The target is a secreted protein from an unclassified Streptomyces.

Target sequence: MRIKRSLGAAAVLATAVTALAVPQAEAGQAAPAPASVQAKSPTVSPSTGHAPIYNDAGLISCQVGSLCTAVWDPARGQWRVDRFEKCGTYYLSYWEGAGTYINNQTGGAVGKFIRADETSKKAPADNKSHPINWSEFWSIKPC

Starting minibinder sequence: QTLKELLRAAGFLQPGIIFKEGSIKGNTLYLLGEYSEDGKNYTASAMLPISDEIKEILESLSDEEFKEFIEELAKQ

Predicted structure:
Amino acid sequence: MRIKRSLGAAAVLATAVTALAVPQAEAGQAAPAPASVQAKSPTVSPSTGHAPIYNDAGLISCQVGSLCTAVWDPARGQWRVDRFEKCGTYYLSYWEGAGTYINNQTGGAVGKFIRADETSKKAPADNKSHPINWSEFWSIKPC
Amino acid sequence: QTLKELLRAAGFLQPGIIFKEGSIKGNTLYLLGEYSEDGKNYTASAMLPISDEIKEILESLSDEEFKEFIEELAKQ
Repeated sequence: MRIKRSLGAAAVLATAVTALAVPQAEAGQAAPAPASVQAKSPTVSPSTGHAPIYNDAGLISCQVGSLCTAVWDPARGQWRVDRFEKCGTYYLSYWEGAGTYINNQTGGAVGKFIRADETSKKAPADNKSHPINWSEFWSIKPC
Repeated sequence: QTLKELLRAAGFLQPGIIFKEGSIKGNTLYLLGEYSEDGKNYTASAMLPISDEIKEILESLSDEEFKEFIEELAKQ
């Protein structure tokens, strides 16, 4: 049941619905990738052991015990989500642009996103979503 | 985009999710929530596009109203 608040979000949202009859996002298209740019799908090697998930909303469903990432796949027009559960080094190809990650690992695990010069961004297991620019990273060490 | 379409998109993300936090950057609503399925616990995040009209409405809400809007997404 909805909350009975006098200024509840549902009541406020209902009164504003008429202002929201807008075309869907694709009618106001921002140009995603220029036609002259060769779109490549991001990949990871070796396999994480879990199939990547693709979706339009960048949805990450990160199980406790995992480090999870979202990177844009321009060839598919969707977000690619990977789940890293085992320690090791996973090499990234064509991971570019803004995305997100969640470190939901246990045991005080600290993930690392590793740059070409071998410096790293540390990702403690804080179970929060974080922005990241994937373009600068070549590999991931979940733990 | 309508509020009903946004609520529907959020409800499609994961049945039983409880959204705990949300924020707006540009024309994107960022959501963070939790759910359990088959005895396993998950943290979920999503990036939902929003129109300028929806953005204006959501940004006009007080912090309390916005938090309740986020929680109402989870009740769908």

All structures and binding effects described here are computed, not measured.

The first candidate changes the binder's alanine 10 to glycine in helix 1, and lysine 40 to isoleucine and alanine 44 to arginine in strand 3. It is predicted to bind more tightly and becomes the running best. Where Ala44 only grazed the target, Arg44 rests against target Leu59 and hydrogen-bonds to target Ser61. Ile40 keeps the lysine's contact with target Gln63, Gly10 brushes target Leu59, and in a shifted pose binder Asn41 settles against target Val64. Arginine's long stem and polar tip plausibly suit its two partners, but no mutation can take the credit alone.

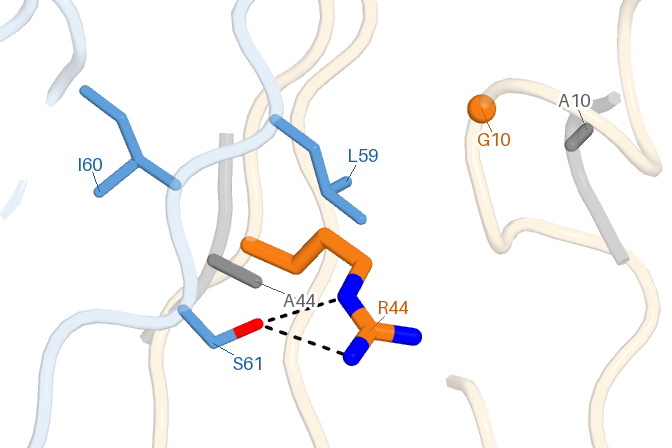
Alanine 44 to arginine and alanine 10 to glycine near target Leu59, Ile60 and Ser61, with the old binder laid onto the new pose (old side chains gray, new orange, target blue). Only one of the repeated predictions is pictured each time, with dashes for its possible hydrogen bonds; the discussion ignores those that don't recur across predictions.

Mutating asparagine 41 to proline, in strand 3, is predicted to improve binding and is carried forward. The pose shifts, yet both residues lie against target Val64 and share a backbone hydrogen bond with it. The contacts do not explain the gain, though proline's ring may hold the backbone in a useful shape.

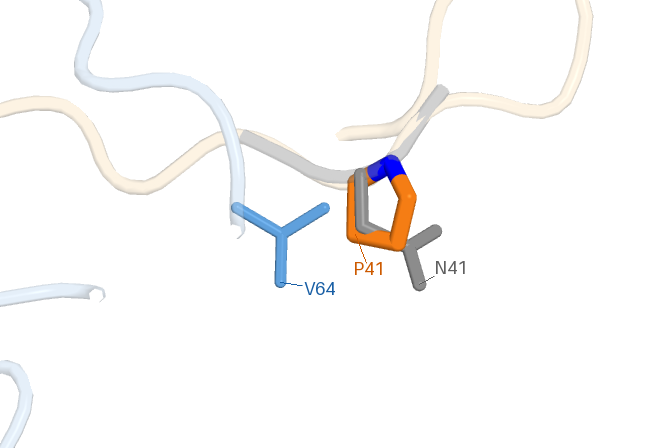
Asparagine 41 to proline beside target Val64.

Next come methionine 47 to leucine, leucine 58 to isoleucine and leucine 61 to isoleucine, and predicted affinity decreases sharply. In strand 3, Leu47 retains methionine's backbone bond to target Ala57 and its contacts with target Gly58, Trp79 and Thr100. Binder positions 58, in helix 2, and 61, in a loop, make no lasting target contact. No lost contact accounts for the drop, and the set is discarded.

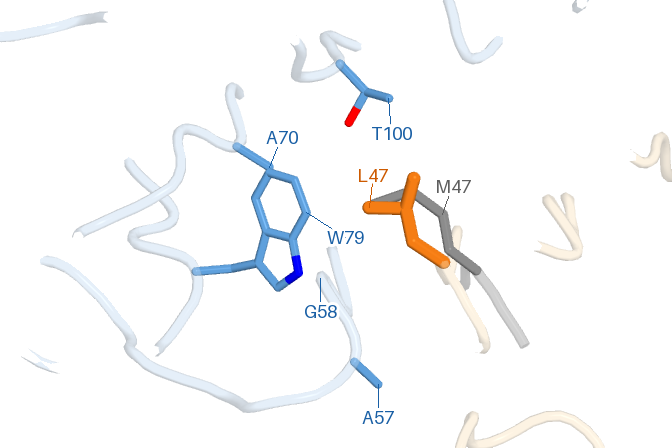
Methionine 47 to leucine among target Ala57, Gly58, Trp79 and Thr100.

With glutamate 21 to glycine, glutamate 34 to methionine and isoleucine 40 to leucine, one in each of strands 1 to 3, the modelled interface deteriorates. Gly21 gives up a faint contact with target Lys128, while Met34 still skims target Asn127 and Leu40 still meets target Gln63. Binder Tyr42 even gains a hydrogen bond to that glutamine. The cost may lie within the binder, since glycine tends to destabilize strands.

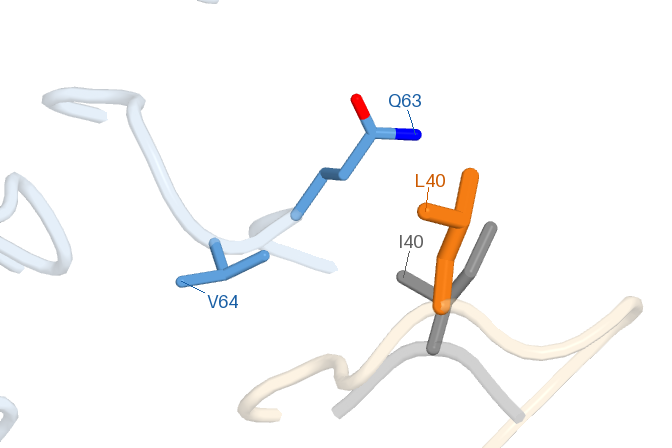
Isoleucine 40 to leucine near target Gln63 and Val64.

A candidate combining glutamate 21 to tyrosine, serine 23 to aspartate and methionine 47 to serine is strongly disfavored by the calculation. Ser47 keeps the backbone bond to target Ala57 but loses methionine's packing with target Gly58, Trp79 and Thr100, and the pose moves. Neither new strand 1 residue engages the target. A small polar side chain probably leaves the patch around the tryptophan uncovered, although the other mutations may contribute.

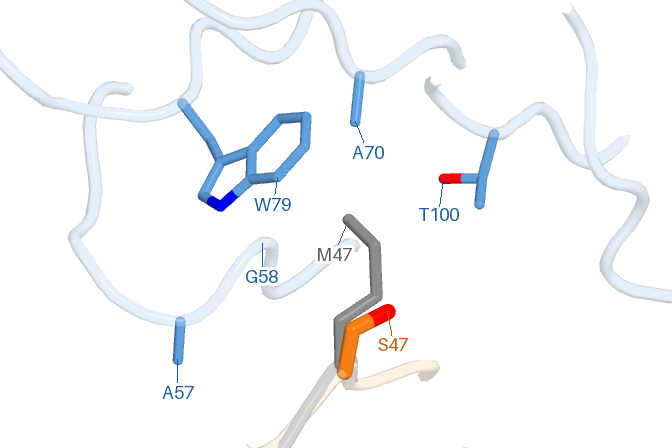
Methionine 47 to serine among target Ala57, Gly58, Trp79 and Thr100.

Changing glutamate 21 to tryptophan, threonine 43 to histidine and phenylalanine 66 to methionine is predicted to impair binding severely. The binder can no longer be placed reliably. In the running best, Thr43 in strand 3 pairs its backbone with target Cys62, fits against target Ile102 and Asn127, and hydrogen-bonds to the latter. Histidine may be too bulky there, but its effect cannot be separated from those in strand 1 and helix 3.

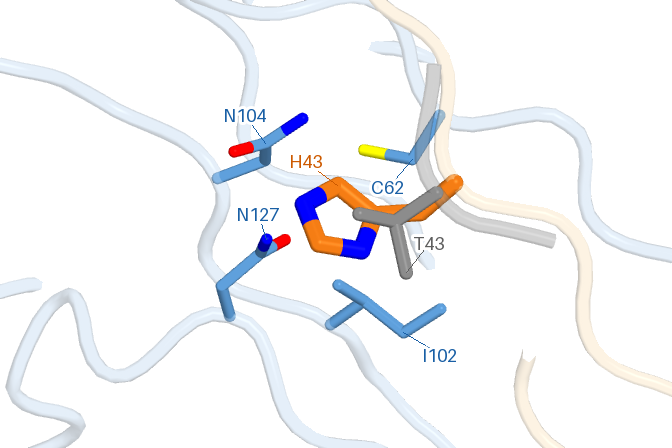
Threonine 43 to histidine, laid onto the earlier pose, near target Cys62, Ile102 and Asn127.

Two strand 1 mutations, lysine 20 to alanine and lysine 25 to isoleucine, give a candidate predicted to bind more weakly. The pose shifts, but neither position holds a target contact before or after, so the cause is unclear.

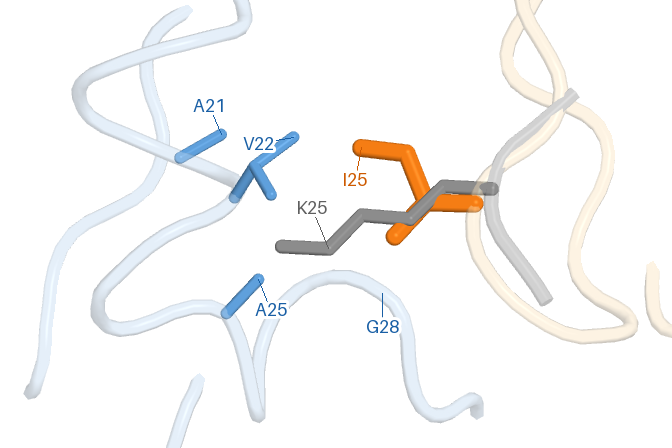
Lysine 25 to isoleucine, with the old binder laid onto the new pose and target Ala21, Val22 and Ala25 drawn.

Mutating glycine 22 to aspartate, also in strand 1, leaves predicted affinity about the same. Neither residue engages the target consistently, which fits the neutral result. The running best keeps its glycine.

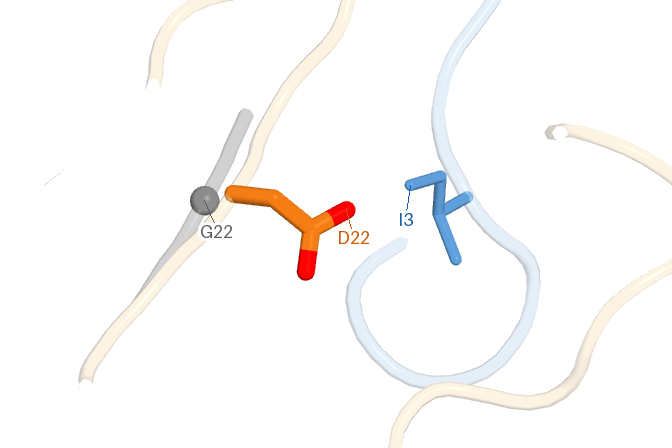
Glycine 22 to aspartate, with target Ile3.

When leucine 32 to glutamine is paired with proline 41 to isoleucine, the modelled interface deteriorates greatly, and no dependable pose emerges. Leu32, in strand 2, had lightly touched target Ile102 and the target loop from Asn127 to Ser129, while Pro41 had sat against target Val64. Losing a nonpolar strand residue, losing proline's rigidity, or both could be responsible.

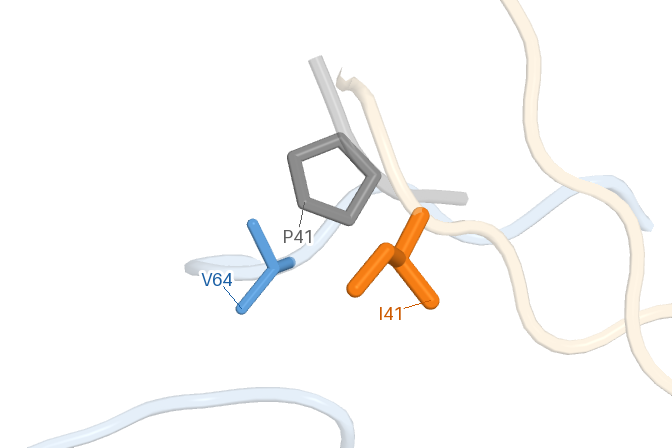
Proline 41 to isoleucine beside target Val64.

The calculation disfavors the combination of leucine 32 to methionine, alanine 46 to glutamine and lysine 67 to tyrosine. Light contacts become firmer, with Met32 against target Lys128 and Ser129 and Gln46 against target Leu59, while Tyr67 in helix 3 grazes target Arg2. Binder Tyr30 also reaches target Pro131, and binder Glu34 hydrogen-bonds to target Asn127. However, binder Met47 loses its backbone bond to target Ala57, which suggests that backbone pairing can outweigh added side-chain contact.

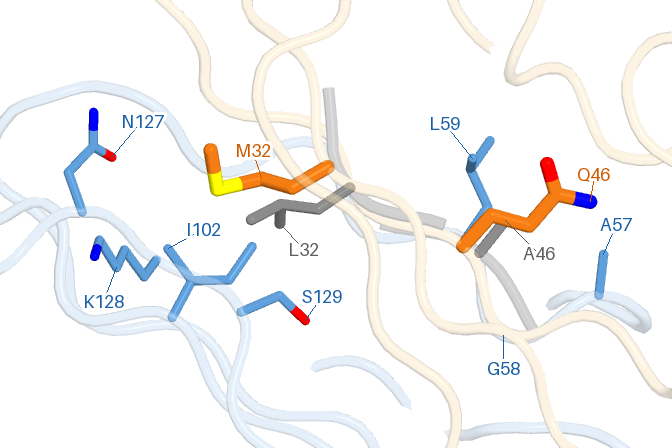
Leucine 32 to methionine and alanine 46 to glutamine, with target Ala57, Leu59, Lys128 and Ser129.

On its own, tyrosine 42 to glutamine causes a large decrease in predicted affinity. Tyr42, in strand 3, lies across the target strand at Ser61, Cys62 and Gln63. Gln42 offers only a hydrogen bond to target Gln63, and the binder adopts a different pose. A polar link appears to be a poor substitute for the ring's broad surface.

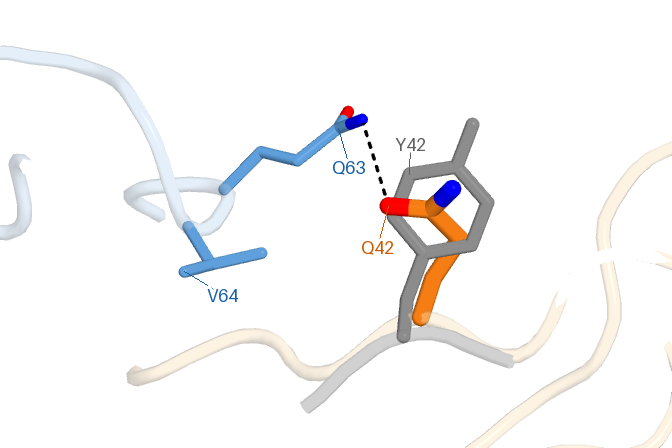
Tyrosine 42 to glutamine near target Gln63 and Val64, with the old binder laid onto the new pose.

The candidate carrying glycine 10 to alanine, tyrosine 42 to leucine and threonine 43 to lysine is predicted to bind far more weakly. Its placement is too uncertain to assign contacts. Ala10 simply restores the starting residue, so suspicion falls on the other two, which replace the ring over target Ser61 to Gln63 and put a long, charged side chain where threonine met target Ile102 and Asn127.

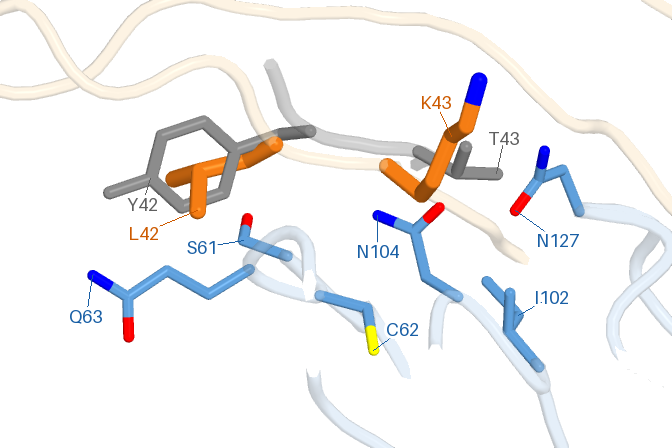
Threonine 43 to lysine and tyrosine 42 to leucine, with target Ser61 to Gln63, Ile102 and Asn127.

With glycine 11 to glutamine in a loop and phenylalanine 19 to valine in strand 1, predicted affinity increases, and both join the running best. Gln11 gains a glancing contact with target Leu59, while position 19 stays out of the interface. So small a difference does little to explain the gain.

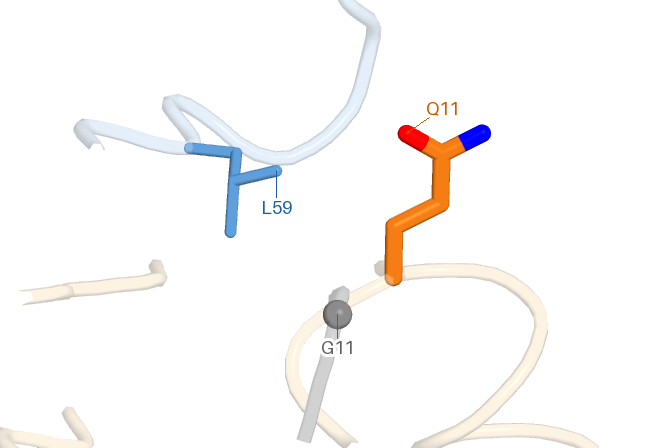
Glycine 11 to glutamine near target Leu59, with the old binder laid onto the new pose.

Next are serine 45 to phenylalanine, glutamate 59 to isoleucine and phenylalanine 69 to lysine. The modelled interface improves, making this the running best. In strand 3, Phe45 keeps serine's backbone bond to target Ile60 and adds packing against target Ile60, Thr100 and Ser129. The pose shifts, and binder Met47 lets go of target Thr100. In the helices, Ile59 drops a faint contact with target Lys4, and Lys69 has no steady partner. The ring probably helps by covering surface that serine cannot reach.

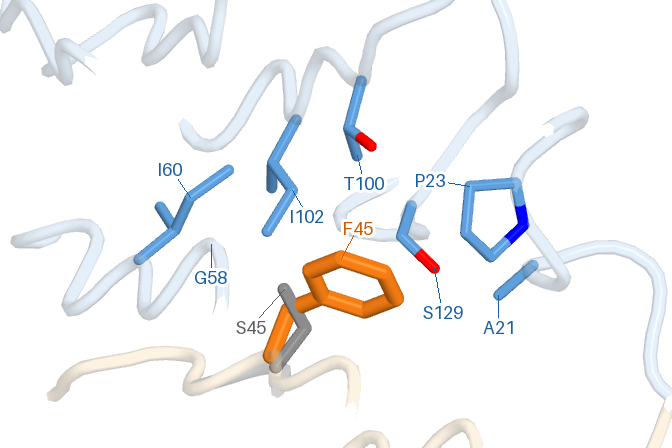
Serine 45 to phenylalanine near target Ile60, Thr100 and Ser129, with the old binder laid onto the new pose.

Together, glutamate 21 to aspartate, leucine 32 to tyrosine and tyrosine 42 to glutamine are predicted to impair binding greatly, leaving no trustworthy pose. Gln42 was already very costly alone, so losing the ring over target Ser61 to Gln63 may be explanation enough.

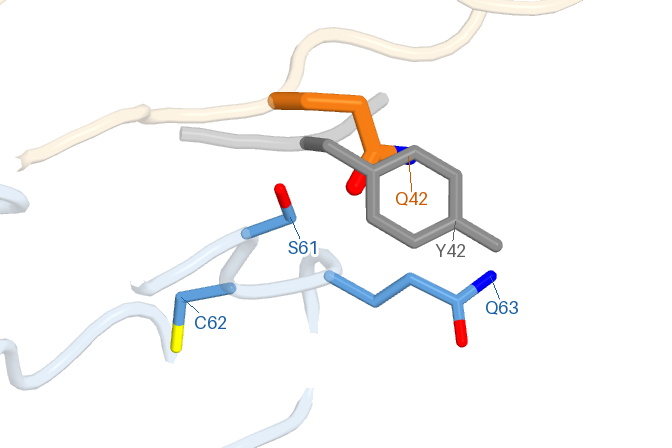
Tyrosine 42 to glutamine beside target Ser61, Cys62 and Gln63.

Changing phenylalanine 45 to serine and alanine 74 to lysine is disfavored by the calculation. The backbone bond at position 45 survives, but the packing with target Ile60, Thr100 and Ser129 disappears. In the shifted pose, binder Gln11 presses on target Leu59, binder Glu21 forms a salt bridge with target Lys128, and binder Met47 regains target Thr100, without making up the loss. Since position 74 in helix 3 lies outside the interface, this strengthens the case for Phe45.

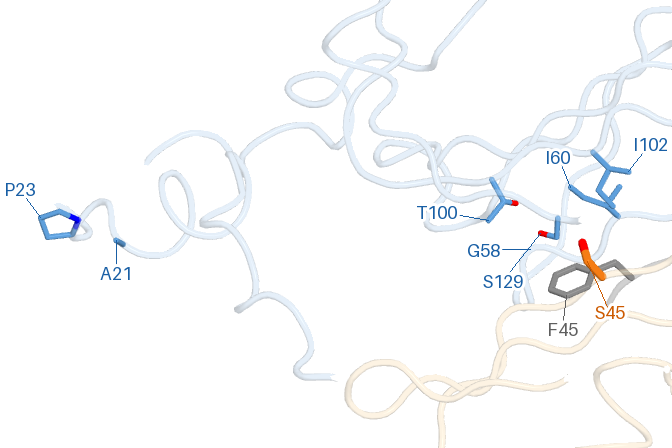
Phenylalanine 45 to serine near target Ile60, Thr100 and Ser129.

Mutating tyrosine 30 to tryptophan, in strand 2, decreases predicted affinity. Tyr30 leans on target Val22, whereas Trp30 finds no lasting contact and the pose moves. The larger ring may not fit the same space.

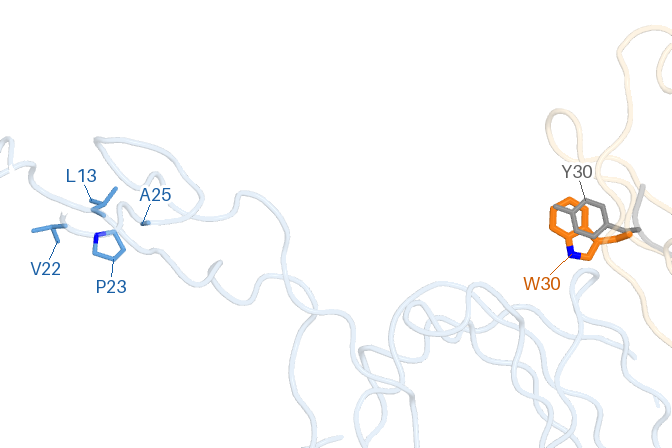
Tyrosine 30 to tryptophan, with target Val22 and Pro23.

After the single mutation of tyrosine 42 to serine, the binder is predicted to bind much more weakly. Ser42 only brushes target Cys62 and Gln63. As the pose shifts, binder Thr43 loses its packing with target Asn127, and a new contact between binder Asp63 and target Arg2 does not compensate. The tyrosine seems both to cover the target strand and to keep its neighbor seated.

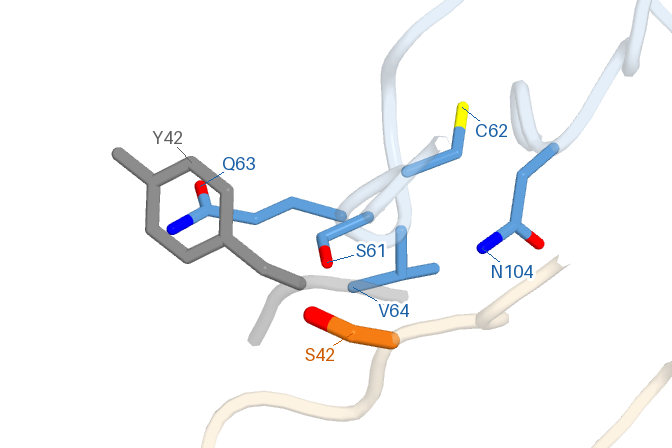
Tyrosine 42 to serine beside target Ser61, Cys62 and Gln63.

With phenylalanine 12 to tyrosine, phenylalanine 45 to glutamate and proline 49 to isoleucine, the modelled interface deteriorates sharply. In a shifted pose, Glu45 keeps the backbone bond, still lies against target Ile60 and Thr100, and hydrogen-bonds to target Thr100 and Ser129. Loop residue Tyr12 grazes target Leu59 as phenylalanine did, and position 49 remains unengaged. Partly burying a charge may cost more than the new bonds repay, though losing the strand 3 proline could also matter.

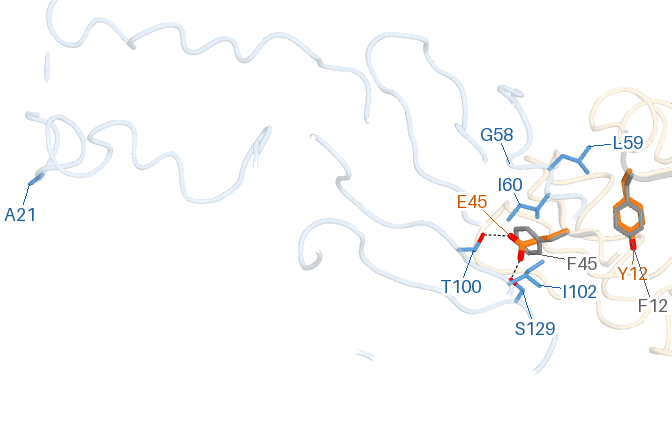
Phenylalanine 45 to glutamate and phenylalanine 12 to tyrosine, with target Leu59, Ile60, Thr100 and Ser129.

The best design overall carries Gly10, Gln11, Val19, Ile40, Pro41, Arg44, Phe45, Ile59 and Lys69. It is predicted to bind far more tightly than the start, and its interface is modelled with confidence.

Final sequence: QTLKELLRAGQFLQPGIIVKEGSIKGNTLYLLGEYSEDGIPYTRFAMLPISDEIKEILISLSDEEFKEKIEELAKQ

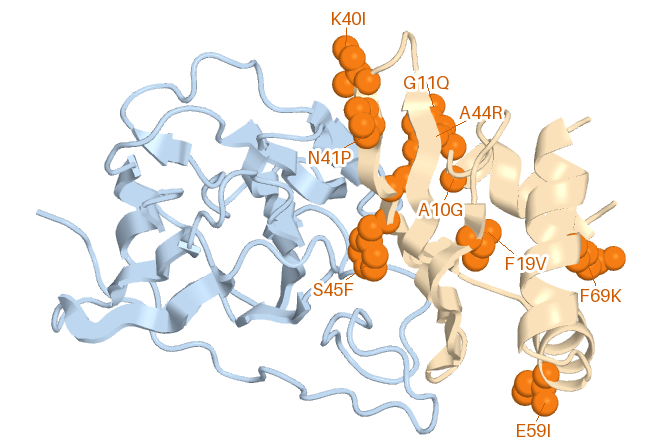
The final complex, with the target pale blue, the binder pale orange and side chains that differ from the start as orange spheres.

The predictions favor a binder that lays a strand along target Ala57 to Val64, with backbone hydrogen bonds from binder positions 41, 43, 45 and 47 to target Val64, Cys62, Ile60 and Ala57, respectively. Single mutations give the clearest support to binder Pro41, to the broad ring of Tyr42 over the target strand, and to Tyr30 against target Val22.

Combined mutations suggest the rest: a compact hydrogen-bonding threonine at binder position 43, a long arginine at 44 reaching target Leu59 and Ser61, a nonpolar ring at 45 over target Ile60 and Thr100, and a flexible methionine at 47 beside target Trp79. The calculation disfavors glutamine or serine at binder position 42 and tryptophan at 30, as well as candidates with a larger residue at 43, serine or glutamate at 45, or leucine or serine at 47. Extra hydrogen bonds are not expected to help when they come at the expense of backbone pairing or aromatic packing.